# A nanobody against a tetratricopeptide repeat protein

The nanobody covers a mostly helical surface of a tetratricopeptide repeat protein from Pseudomonadota, where hydrophobic side chains lie among charged ones. All structures and binding changes here are computed predictions, not experimental observations.

Target sequence: MDLLDFEAQGLYFEQQEVAGVKELLAQASESYADGAAELPLLQAYFKAPESLNVLVALNRFYYYQHRLDEALEATMKALAVIRPMLDFPDDWRLLSLTHIETTPSGLLTQVRLYLFTLKAIGFLYMRLNQLELSQEIFEKLVALDEKNRIGAQALLDLVLHCQAEIEQDVAKRGMA

Starting nanobody: EVQLVESGGGLVQAGGSLRLSCVASGIGASVDYSAWYRQPPGNERDWVATILGERIMYADSVKGRFTVSRDNAKNTLYLQMNSLEPEDTATYYCWDIDNDIWGQGTLVTVSS

Structure prediction before any mutation:
């Protein structure tokens, strides 16, 4: 599973890798299932902490291992790497349609990378049962993505359904 | 890459039953975090049911009539649809939430 599968979303980016990183990533990919991939992945990260390829591999490894907090950390780092490519605020809560609409057309791929990465963060919050944070992110994405091209509406609906069911469960337990 | 294939759709009389299947294939395929949606003719896609690990949720319109289950050994998600009504007519899609991948859908037609 790969929450940051940019290639499957038609999102392409070019990033030259620090020497040795490709080899470490290849080494890690052969051992994801048994957990032996962590050492070469961390070695790659120490060599290139801002490499999106490295951060994506860390996210994938941690998610496959059901280490959702670590996957979230890697994904937040990926967002922090993408943000400076754009004139976006440090806090995604301050992101507005104006920021999107004033982005030069040559940077629209970077906008989609950012929004797709933020969606992955919202999804990880949902999996970590931090539903309020997840809802806040998906509401932001729905507001910014008028044609639902990133696909956050279904995830927002899902989080709202989770919250409604939790409220029903609490109400049932509160009845005597 | 994960792929989803729905099956089991068809024509059924009102009051009847149908079981849909969604088979997930590919490396890392799983149905532990999956959903069913449906798209009635000429309308937007509507939520039907979701599995999130141990949590199972249903839309109010299908509660008590539809049941979601899974067979992890076969990477298959099921939707058992009972007491079908003409308004259940739709193309039914499964959604792999983890991978954000949708199947191509299977058509269910409920006649009066």
């Amino acid at each position: 599973m790969d929450l940051l599968d940019f290639e499957a979303q038609g999102l392409y980016f070019e990033q030259q890798e620090v020497a040795g990183v490709k080899e470490l990533l290849a080494q890690a990919s052969e051992s994801y299932a048994d957990g032996a991939a962590e050492l070469p992945l961390l070695q790659a990260y120490f060599k290139a902490p801002e490499s999106l390829n490295v951060l994506v591999a860390l996210n994938r490894f941690y998610y496959y291992q059901h280490r959702l907090d670590e996957a979230l950390e890697a994904t937040m780092k990926a967002l922090a790497v993408i943000r400076p490519m754009l004139d976006f605020p440090d806090d995604w809560r301050l992101l507005s349609l104006t920021h999107i609409e004033t982005t030069p057309s040559g940077l629209l791929t970077q906008v989609r990378l950012y929004l797709f990465t933020l969606k992955a963060i919202g999804f990880l919050y949902m999996r970590l049962n931090q539903l309020e944070l997840s809802q806040e992110i998906f509401e932001k994405l729905v507001a910014l993505d008028e044609k639902n091209r990133i696909g956050a509406q279904a995830l927002l609906d899902l989080v709202l359904h989770c919250q409604a069911e939790i409220e029903q469960d609490v109400a049932k337990r509160g009845m005597a | 890459e994960v792929q989803l294939v729905e099956s089991g759709g068809g024509l059924v009389q009102a009051g009847g039953s149908l079981r849909l299947s969604c088979v997930a294939s590919g490396i890392g395929a799983s149905v532990d975090y999956s959903a069913w949606y449906r798209q009635p003719p000429g309308n937007e896609r509507d939520w039907v049911a979701t599995i999130l690990g141990e949590r199972i949720m249903y839309a109010d319109s299908v509660k008590g009539r539809f049941t979601v289950s899974r067979d992890n050994a076969k990477n298959t998600l099921y939707l058992q649809m009972n007491s079908l009504e003409p308004e259940d007519t739709a193309t039914y899609y499964c959604w792999d939430i983890d991978n954000d991948i949708w199947g191509q859908g299977t058509l269910v037609t409920v006649s009066s």

Numbering is sequential along each chain, with no antibody scheme. Every replacement is made in the binder and judged against the running best, initially the starting nanobody.

## Round 1: leucine 52 to aspartate, isoleucine 56 to asparagine, tryptophan 95 to tyrosine, asparagine 99 to isoleucine

Leu52 touches target Leu158, Trp95 covers target Ala154 and Leu155, and Asn99 meets target Met1; Ile56 has no steady partner. Predicted binding is far weaker, with no reliable pose. Lost hydrophobic packing may contribute.

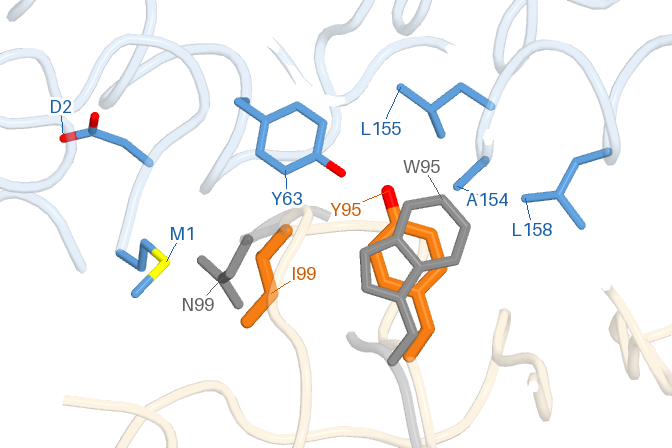
Tryptophan 95 to tyrosine and asparagine 99 to isoleucine (old side chains gray, new orange), with target Met1, Ala154 and Leu155 (blue). Dashes in these pictures mark polar contacts in a single prediction; the discussion ignores those that don't recur across predictions.

## Round 2: isoleucine 97 to valine, aspartate 98 to glutamate

In CDR3, Ile97 contacts target Phe123 and Leu158. Asp98 touches the target's Met1, hydrogen-bonds to its Tyr63 and pairs with its Arg127. The variant ranks higher and becomes the running best.

Val97 keeps both partners, while Glu98 trades the salt bridge for contact with target Phe123. Binder Arg55 gains target Asn129 and Cys162. Neither replacement can be credited alone.

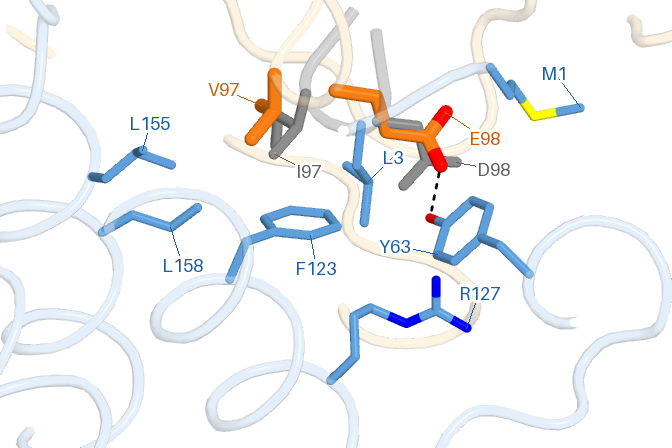
Aspartate 98 to glutamate and isoleucine 97 to valine, with target Tyr63, Phe123, Arg127 and Leu158.

## Round 3: tryptophan 95 to valine

Trp95 in CDR3 lies against target Ala154 and Leu155. Replacing it brings a large predicted loss, and no dependable pose emerges. Valine is probably too small to cover this hydrophobic patch.

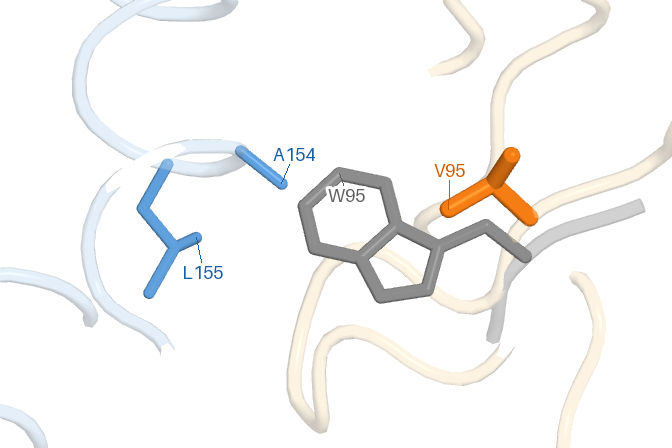
Tryptophan 95 to valine, with target Ala154 and Leu155.

## Round 4: leucine 52 to valine, aspartate 100 to tryptophan

Leu52 now rests on target Met126, and Asp100 forms a salt bridge with target Lys119. The design ranks far lower. Its placement is uncertain, so shorter reach and lost charge pairing are only possible causes.

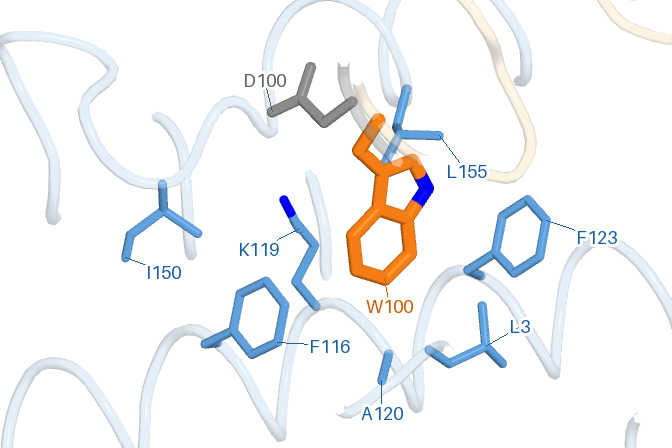
Aspartate 100 to tryptophan, with target Phe116, Lys119 and Phe123.

## Round 5: threonine 50 to valine, glutamate 98 to lysine, asparagine 99 to valine, aspartate 100 to glutamate

Thr50 touches target Leu158, and Glu98 meets target Met1, Tyr63 and Phe123. Asn99 grazes the target's N-terminus, while Asp100 pairs with target Lys119. The modelled interaction gets much weaker, leaving no trustworthy pose. Lys98 may be repelled by target Arg127.

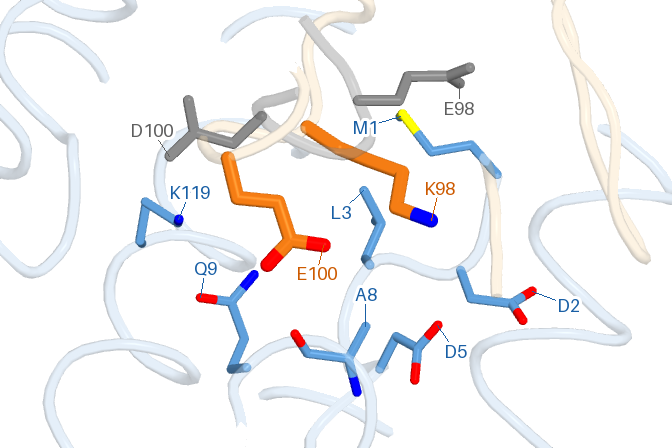
Glutamate 98 to lysine and aspartate 100 to glutamate, with target Met1 and Lys119.

## Round 6: glycine 28 to phenylalanine, aspartate 32 to glycine, leucine 52 to isoleucine, arginine 55 to tyrosine

Gly28 brushes target Met1, and Asp32 has no steady contact. Leu52 meets target Met126, while Arg55 reaches target Asn129 and Cys162. The predicted loss is large, and without a reliable pose its cause stays open.

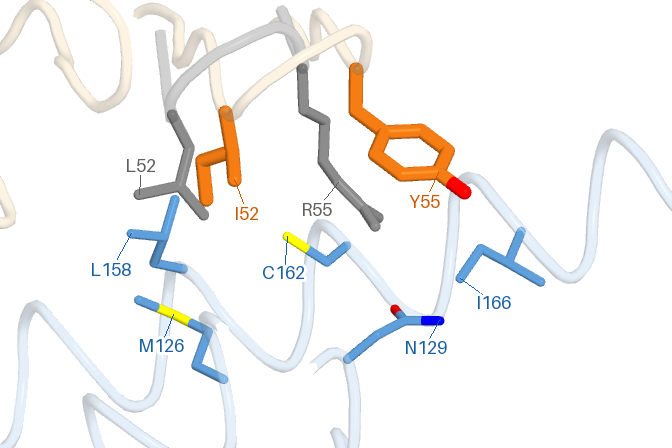
Leucine 52 to isoleucine and arginine 55 to tyrosine, with target Met126, Asn129 and Cys162.

## Round 7: tyrosine 33 to tryptophan, threonine 50 to phenylalanine, methionine 57 to isoleucine, valine 97 to isoleucine

Tyr33 hydrogen-bonds to target Arg127, Thr50 and Val97 share target Leu158, and Met57 spans target His161, Cys162 and Glu165. Predicted binding is about the same, so the running best stands.

The larger rings add target Met126 and His161, but Ile57 keeps only target Glu165 and binder Arg55 loses its partners. These effects may cancel.

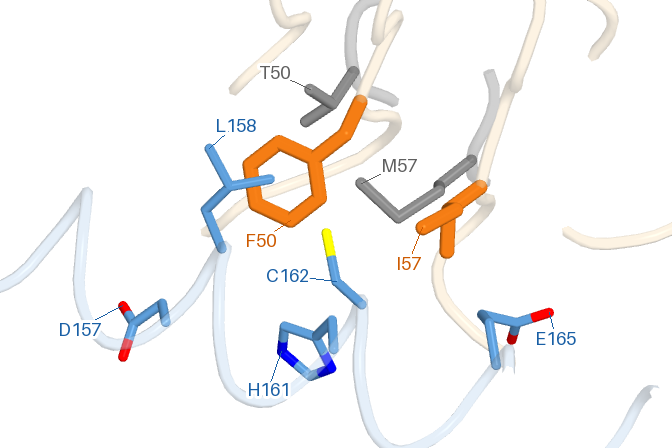
Methionine 57 to isoleucine and threonine 50 to phenylalanine, with target Leu158, His161 and Glu165.

## Round 8: glycine 28 to asparagine, tryptophan 95 to valine

Gly28 grazes target Met1, and Trp95 covers target Ala154 and Leu155. This pair ranks far lower. Asn28 hydrogen-bonds to target Tyr64, but Val95 finds no steady partner, again suggesting that the large ring matters.

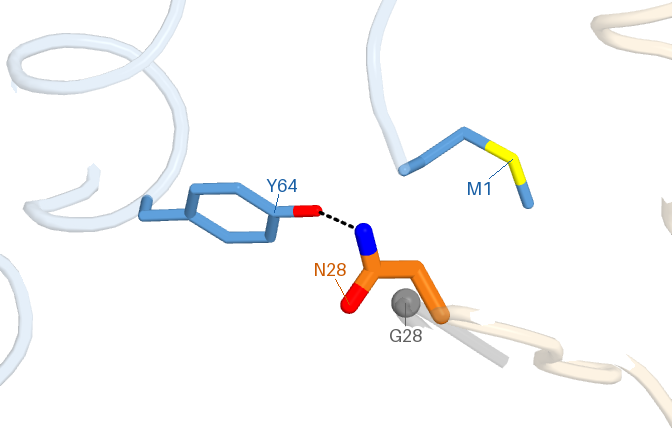
Glycine 28 to asparagine, with target Met1 and Tyr64.

## Round 9: tyrosine 33 to phenylalanine

Tyr33 in CDR1 leans on target Arg127 and hydrogen-bonds to it. The ranking is essentially unchanged, and the replacement is not kept. Phe33 retains the packing without the bond, so the hydroxyl seems dispensable.

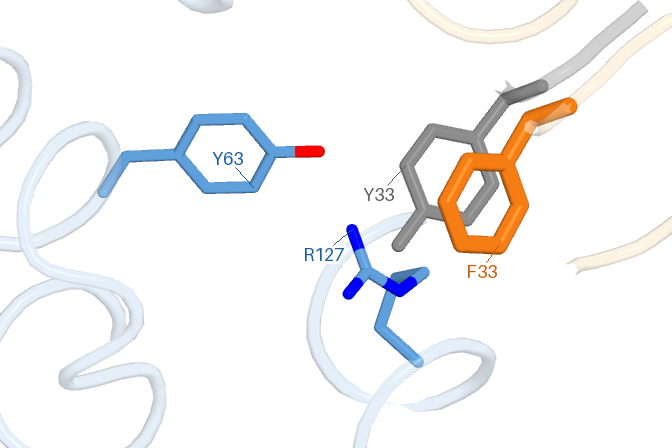
Tyrosine 33 to phenylalanine, with target Tyr63 and Arg127.

## Round 10: aspartate 32 to asparagine, tyrosine 33 to phenylalanine, methionine 57 to phenylalanine, glutamate 98 to aspartate

Asp32 lacks a steady partner, and Tyr33 holds target Arg127. Met57 spans target His161, Cys162 and Glu165, while Glu98 meets target Met1, Tyr63 and Phe123. Predicted binding is stronger, and all four replacements carry forward.

The pose shifts. Phe33 nestles among target Phe123, Met126, Arg127 and Leu158, and Phe57 lies along target Cys162, Glu165 and Ile166. Asp98 regains the salt bridge to target Arg127, which Asn32 brushes. Binder Tyr58 adds a backbone hydrogen bond to target Glu165, though binder Asp100 loses its salt bridge. Since Phe33 alone is neutral, the gain appears to need at least one other replacement.

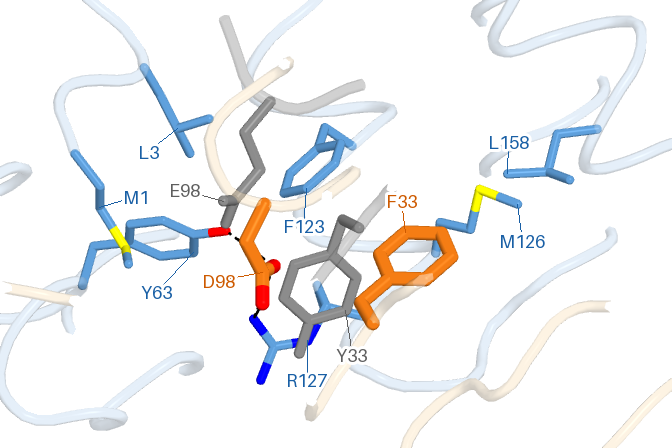
Glutamate 98 to aspartate and tyrosine 33 to phenylalanine, with target Tyr63, Phe123, Met126, Arg127 and Leu158.

## Round 11: isoleucine 27 to aspartate, phenylalanine 33 to tyrosine, arginine 55 to glutamate, asparagine 99 to arginine

Ile27 touches target Tyr64, Phe33 sits in its hydrophobic cluster, Arg55 reaches target Asn129 and Ile166, and Asn99 meets target Met1. A large predicted loss follows.

Arg99 keeps its partner, but both new acids disengage and Tyr33 holds only target Arg127. Reduced packing is a likely contributor.

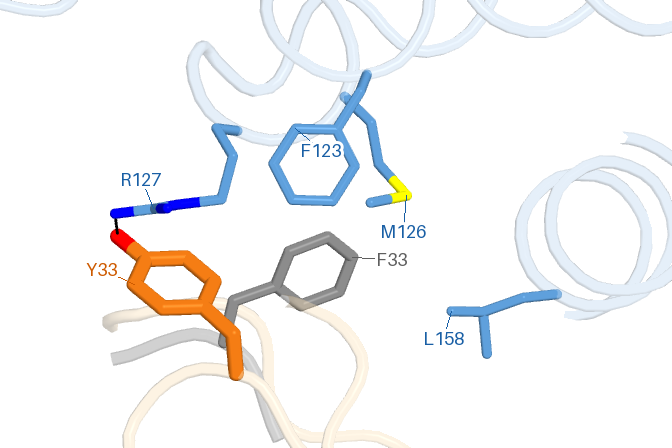
Phenylalanine 33 to tyrosine, with target Phe123, Met126, Arg127 and Leu158.

## Round 12: glycine 53 to asparagine

Gly53 in CDR2 makes no steady target contact. The modelled interaction gets stronger, giving a new running best.

Asn53 hydrogen-bonds to target Asn129 and Arg127, including the arginine's backbone, and binder Arg55 gains a salt bridge to target Asp169. An amide both donates and accepts hydrogen bonds, which probably suits this polar junction of helix and loop.

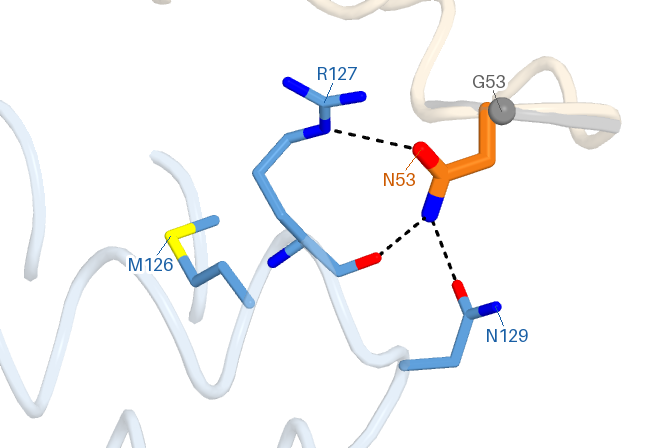
Glycine 53 to asparagine, with target Met126, Arg127 and Asn129.

## Round 13: glycine 28 to phenylalanine, asparagine 32 to aspartate, asparagine 53 to glycine, phenylalanine 57 to methionine

Gly28 skims target Tyr64, and Asn32 skims target His66 and Arg127. Asn53 bonds to target Arg127 and Asn129, while Phe57 covers target Cys162, Glu165 and Ile166. The result ranks far lower.

In a shifted pose, Phe28 reaches target Tyr32, Arg60 and Tyr64. That apparently cannot offset the missing Asn53 bonds and the departure of binder Phe33 from its hydrophobic partners.

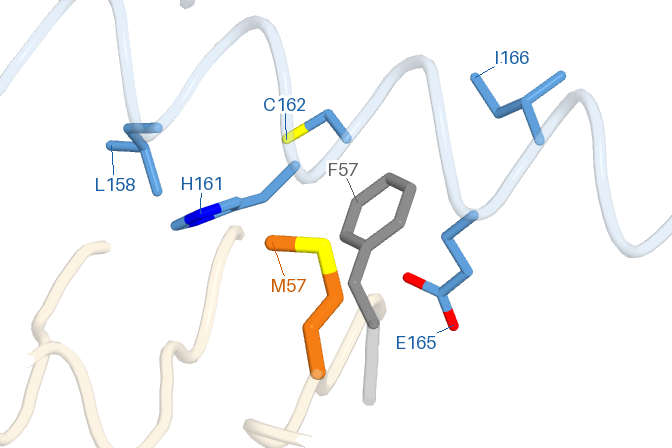
Phenylalanine 57 to methionine, with target His161, Cys162, Glu165 and Ile166.

## Round 14: arginine 55 to leucine, tyrosine 58 to proline, asparagine 99 to histidine, aspartate 100 to arginine

Arg55 meets target Ile166 and Asp169, the Tyr58 backbone bonds to target Glu165, and Asn99 and Asp100 contact target Met1. Predicted binding is much weaker.

Leu55 and Pro58 lose contact, plausibly because leucine has no charge and proline no backbone NH. Arg100 pairs with target Asp5 but sits near the like charge of target Lys119.

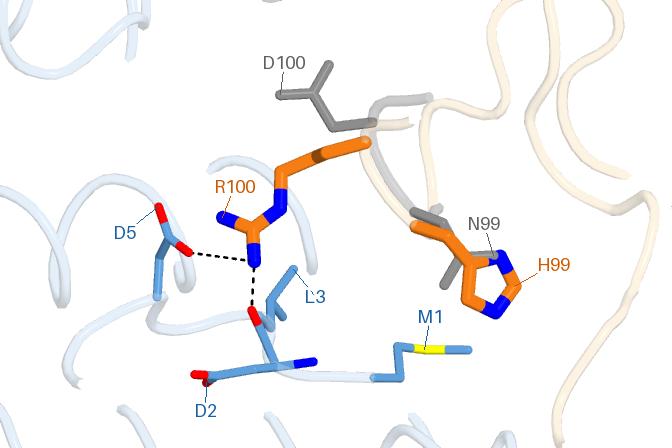
Aspartate 100 to arginine and asparagine 99 to histidine, with target Met1, Asp2, Leu3 and Asp5.

## Round 15: asparagine 32 to histidine

Asn32 lightly touches target His66 and Arg127. The variant ranks about level, so asparagine stays. His32 rests against target Arg127, a contact that seems to add little.

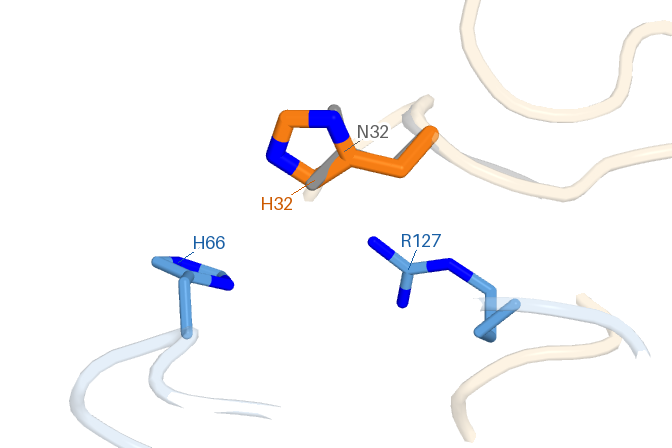
Asparagine 32 to histidine, with target His66 and Arg127.

## Round 16: leucine 52 to glutamate, phenylalanine 57 to tyrosine

Leu52 lies against target Arg127, and Phe57 against target Cys162, Glu165 and Ile166. The modelled interaction gets far weaker.

Tyr57 keeps those partners, and Glu52 forms a salt bridge with target Arg127. However, binder Asn53 loses its bonds to target Asn129 and the Arg127 backbone, and binder Arg55 loses its salt bridge. The added polarity may disrupt a more favorable network.

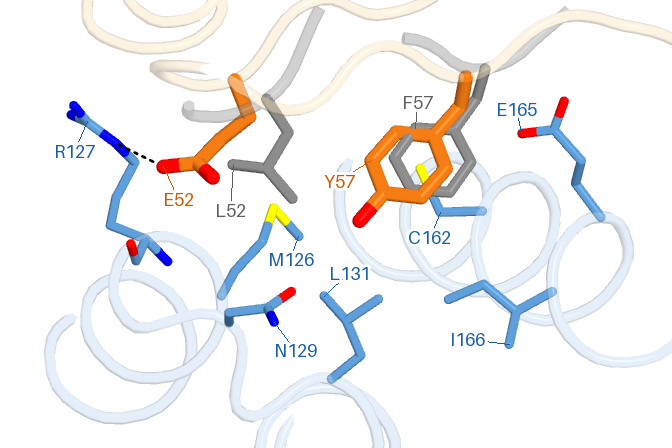
Phenylalanine 57 to tyrosine and leucine 52 to glutamate, with target Arg127, Asn129, Cys162 and Ile166.

## Round 17: phenylalanine 33 to tyrosine, asparagine 99 to serine

Phe33 contacts target Phe123, Met126, Arg127 and Leu158, and Asn99 bonds to the backbone of target Met1. Together the replacements give a large predicted loss.

Tyr33 keeps only target Arg127, which binder Leu52 and Asn53 release, and Ser99 scarcely reaches the target. The hydroxyl, harmless in the earlier pose, may fit poorly in the hydrophobic cluster, although its effect is not isolated here.

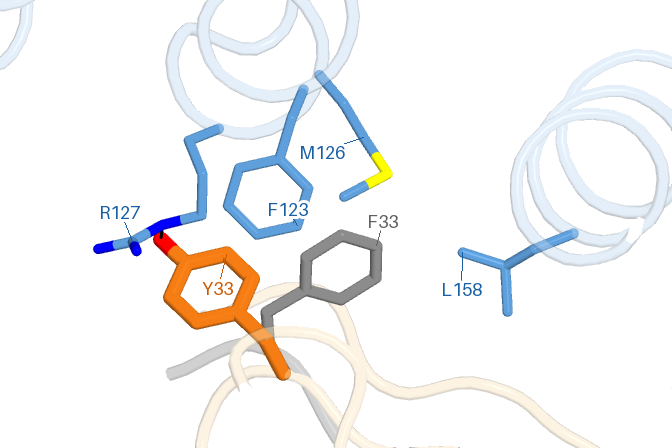
Phenylalanine 33 to tyrosine, with target Phe123, Met126, Arg127 and Leu158.

## The final design

The best design comes from round 12 and ranks far higher than the start. It carries aspartate 32 to asparagine, tyrosine 33 to phenylalanine, glycine 53 to asparagine, methionine 57 to phenylalanine and isoleucine 97 to valine.

Final sequence: EVQLVESGGGLVQAGGSLRLSCVASGIGASVNFSAWYRQPPGNERDWVATILNERIFYADSVKGRFTVSRDNAKNTLYLQMNSLEPEDTATYYCWDVDNDIWGQGTLVTVSS

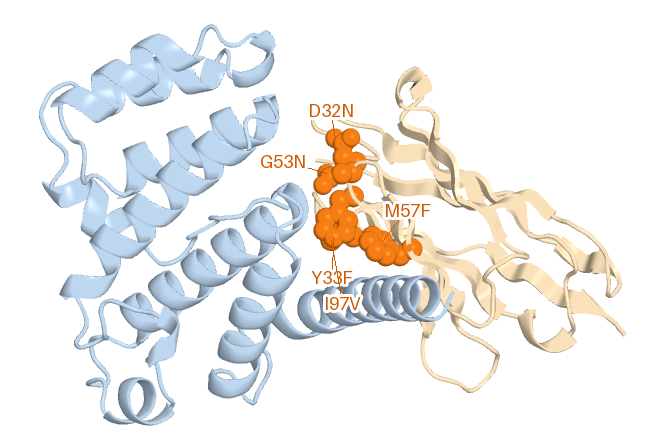
The final complex, with the target pale blue, the binder pale orange and side chains that differ from the start as orange spheres.

## What this target wants

The predictions favor hydrophobic cover around target Leu158, supplied by binder Phe33, Trp95 and Val97 with Thr50 alongside. Binder Phe57 extends that cover to target Cys162 and Ile166.

Around this core they favor matched polar groups. The clearest is an amide at binder position 53, facing target Arg127 and Asn129. The best model also has an acid at 98 for target Tyr63 and Arg127, a positive charge at 55 for target Asp169, and a backbone hydrogen bond from 58 to target Glu165. Binder position 32 accepts asparagine or histidine.

The predictions argue most directly against shrinking Trp95 to valine. Acids at binder positions 52 or 55, proline at 58, positive charges at 98 to 100, and tyrosine at 33 in the final pose also look unfavorable, though each appears only alongside other replacements.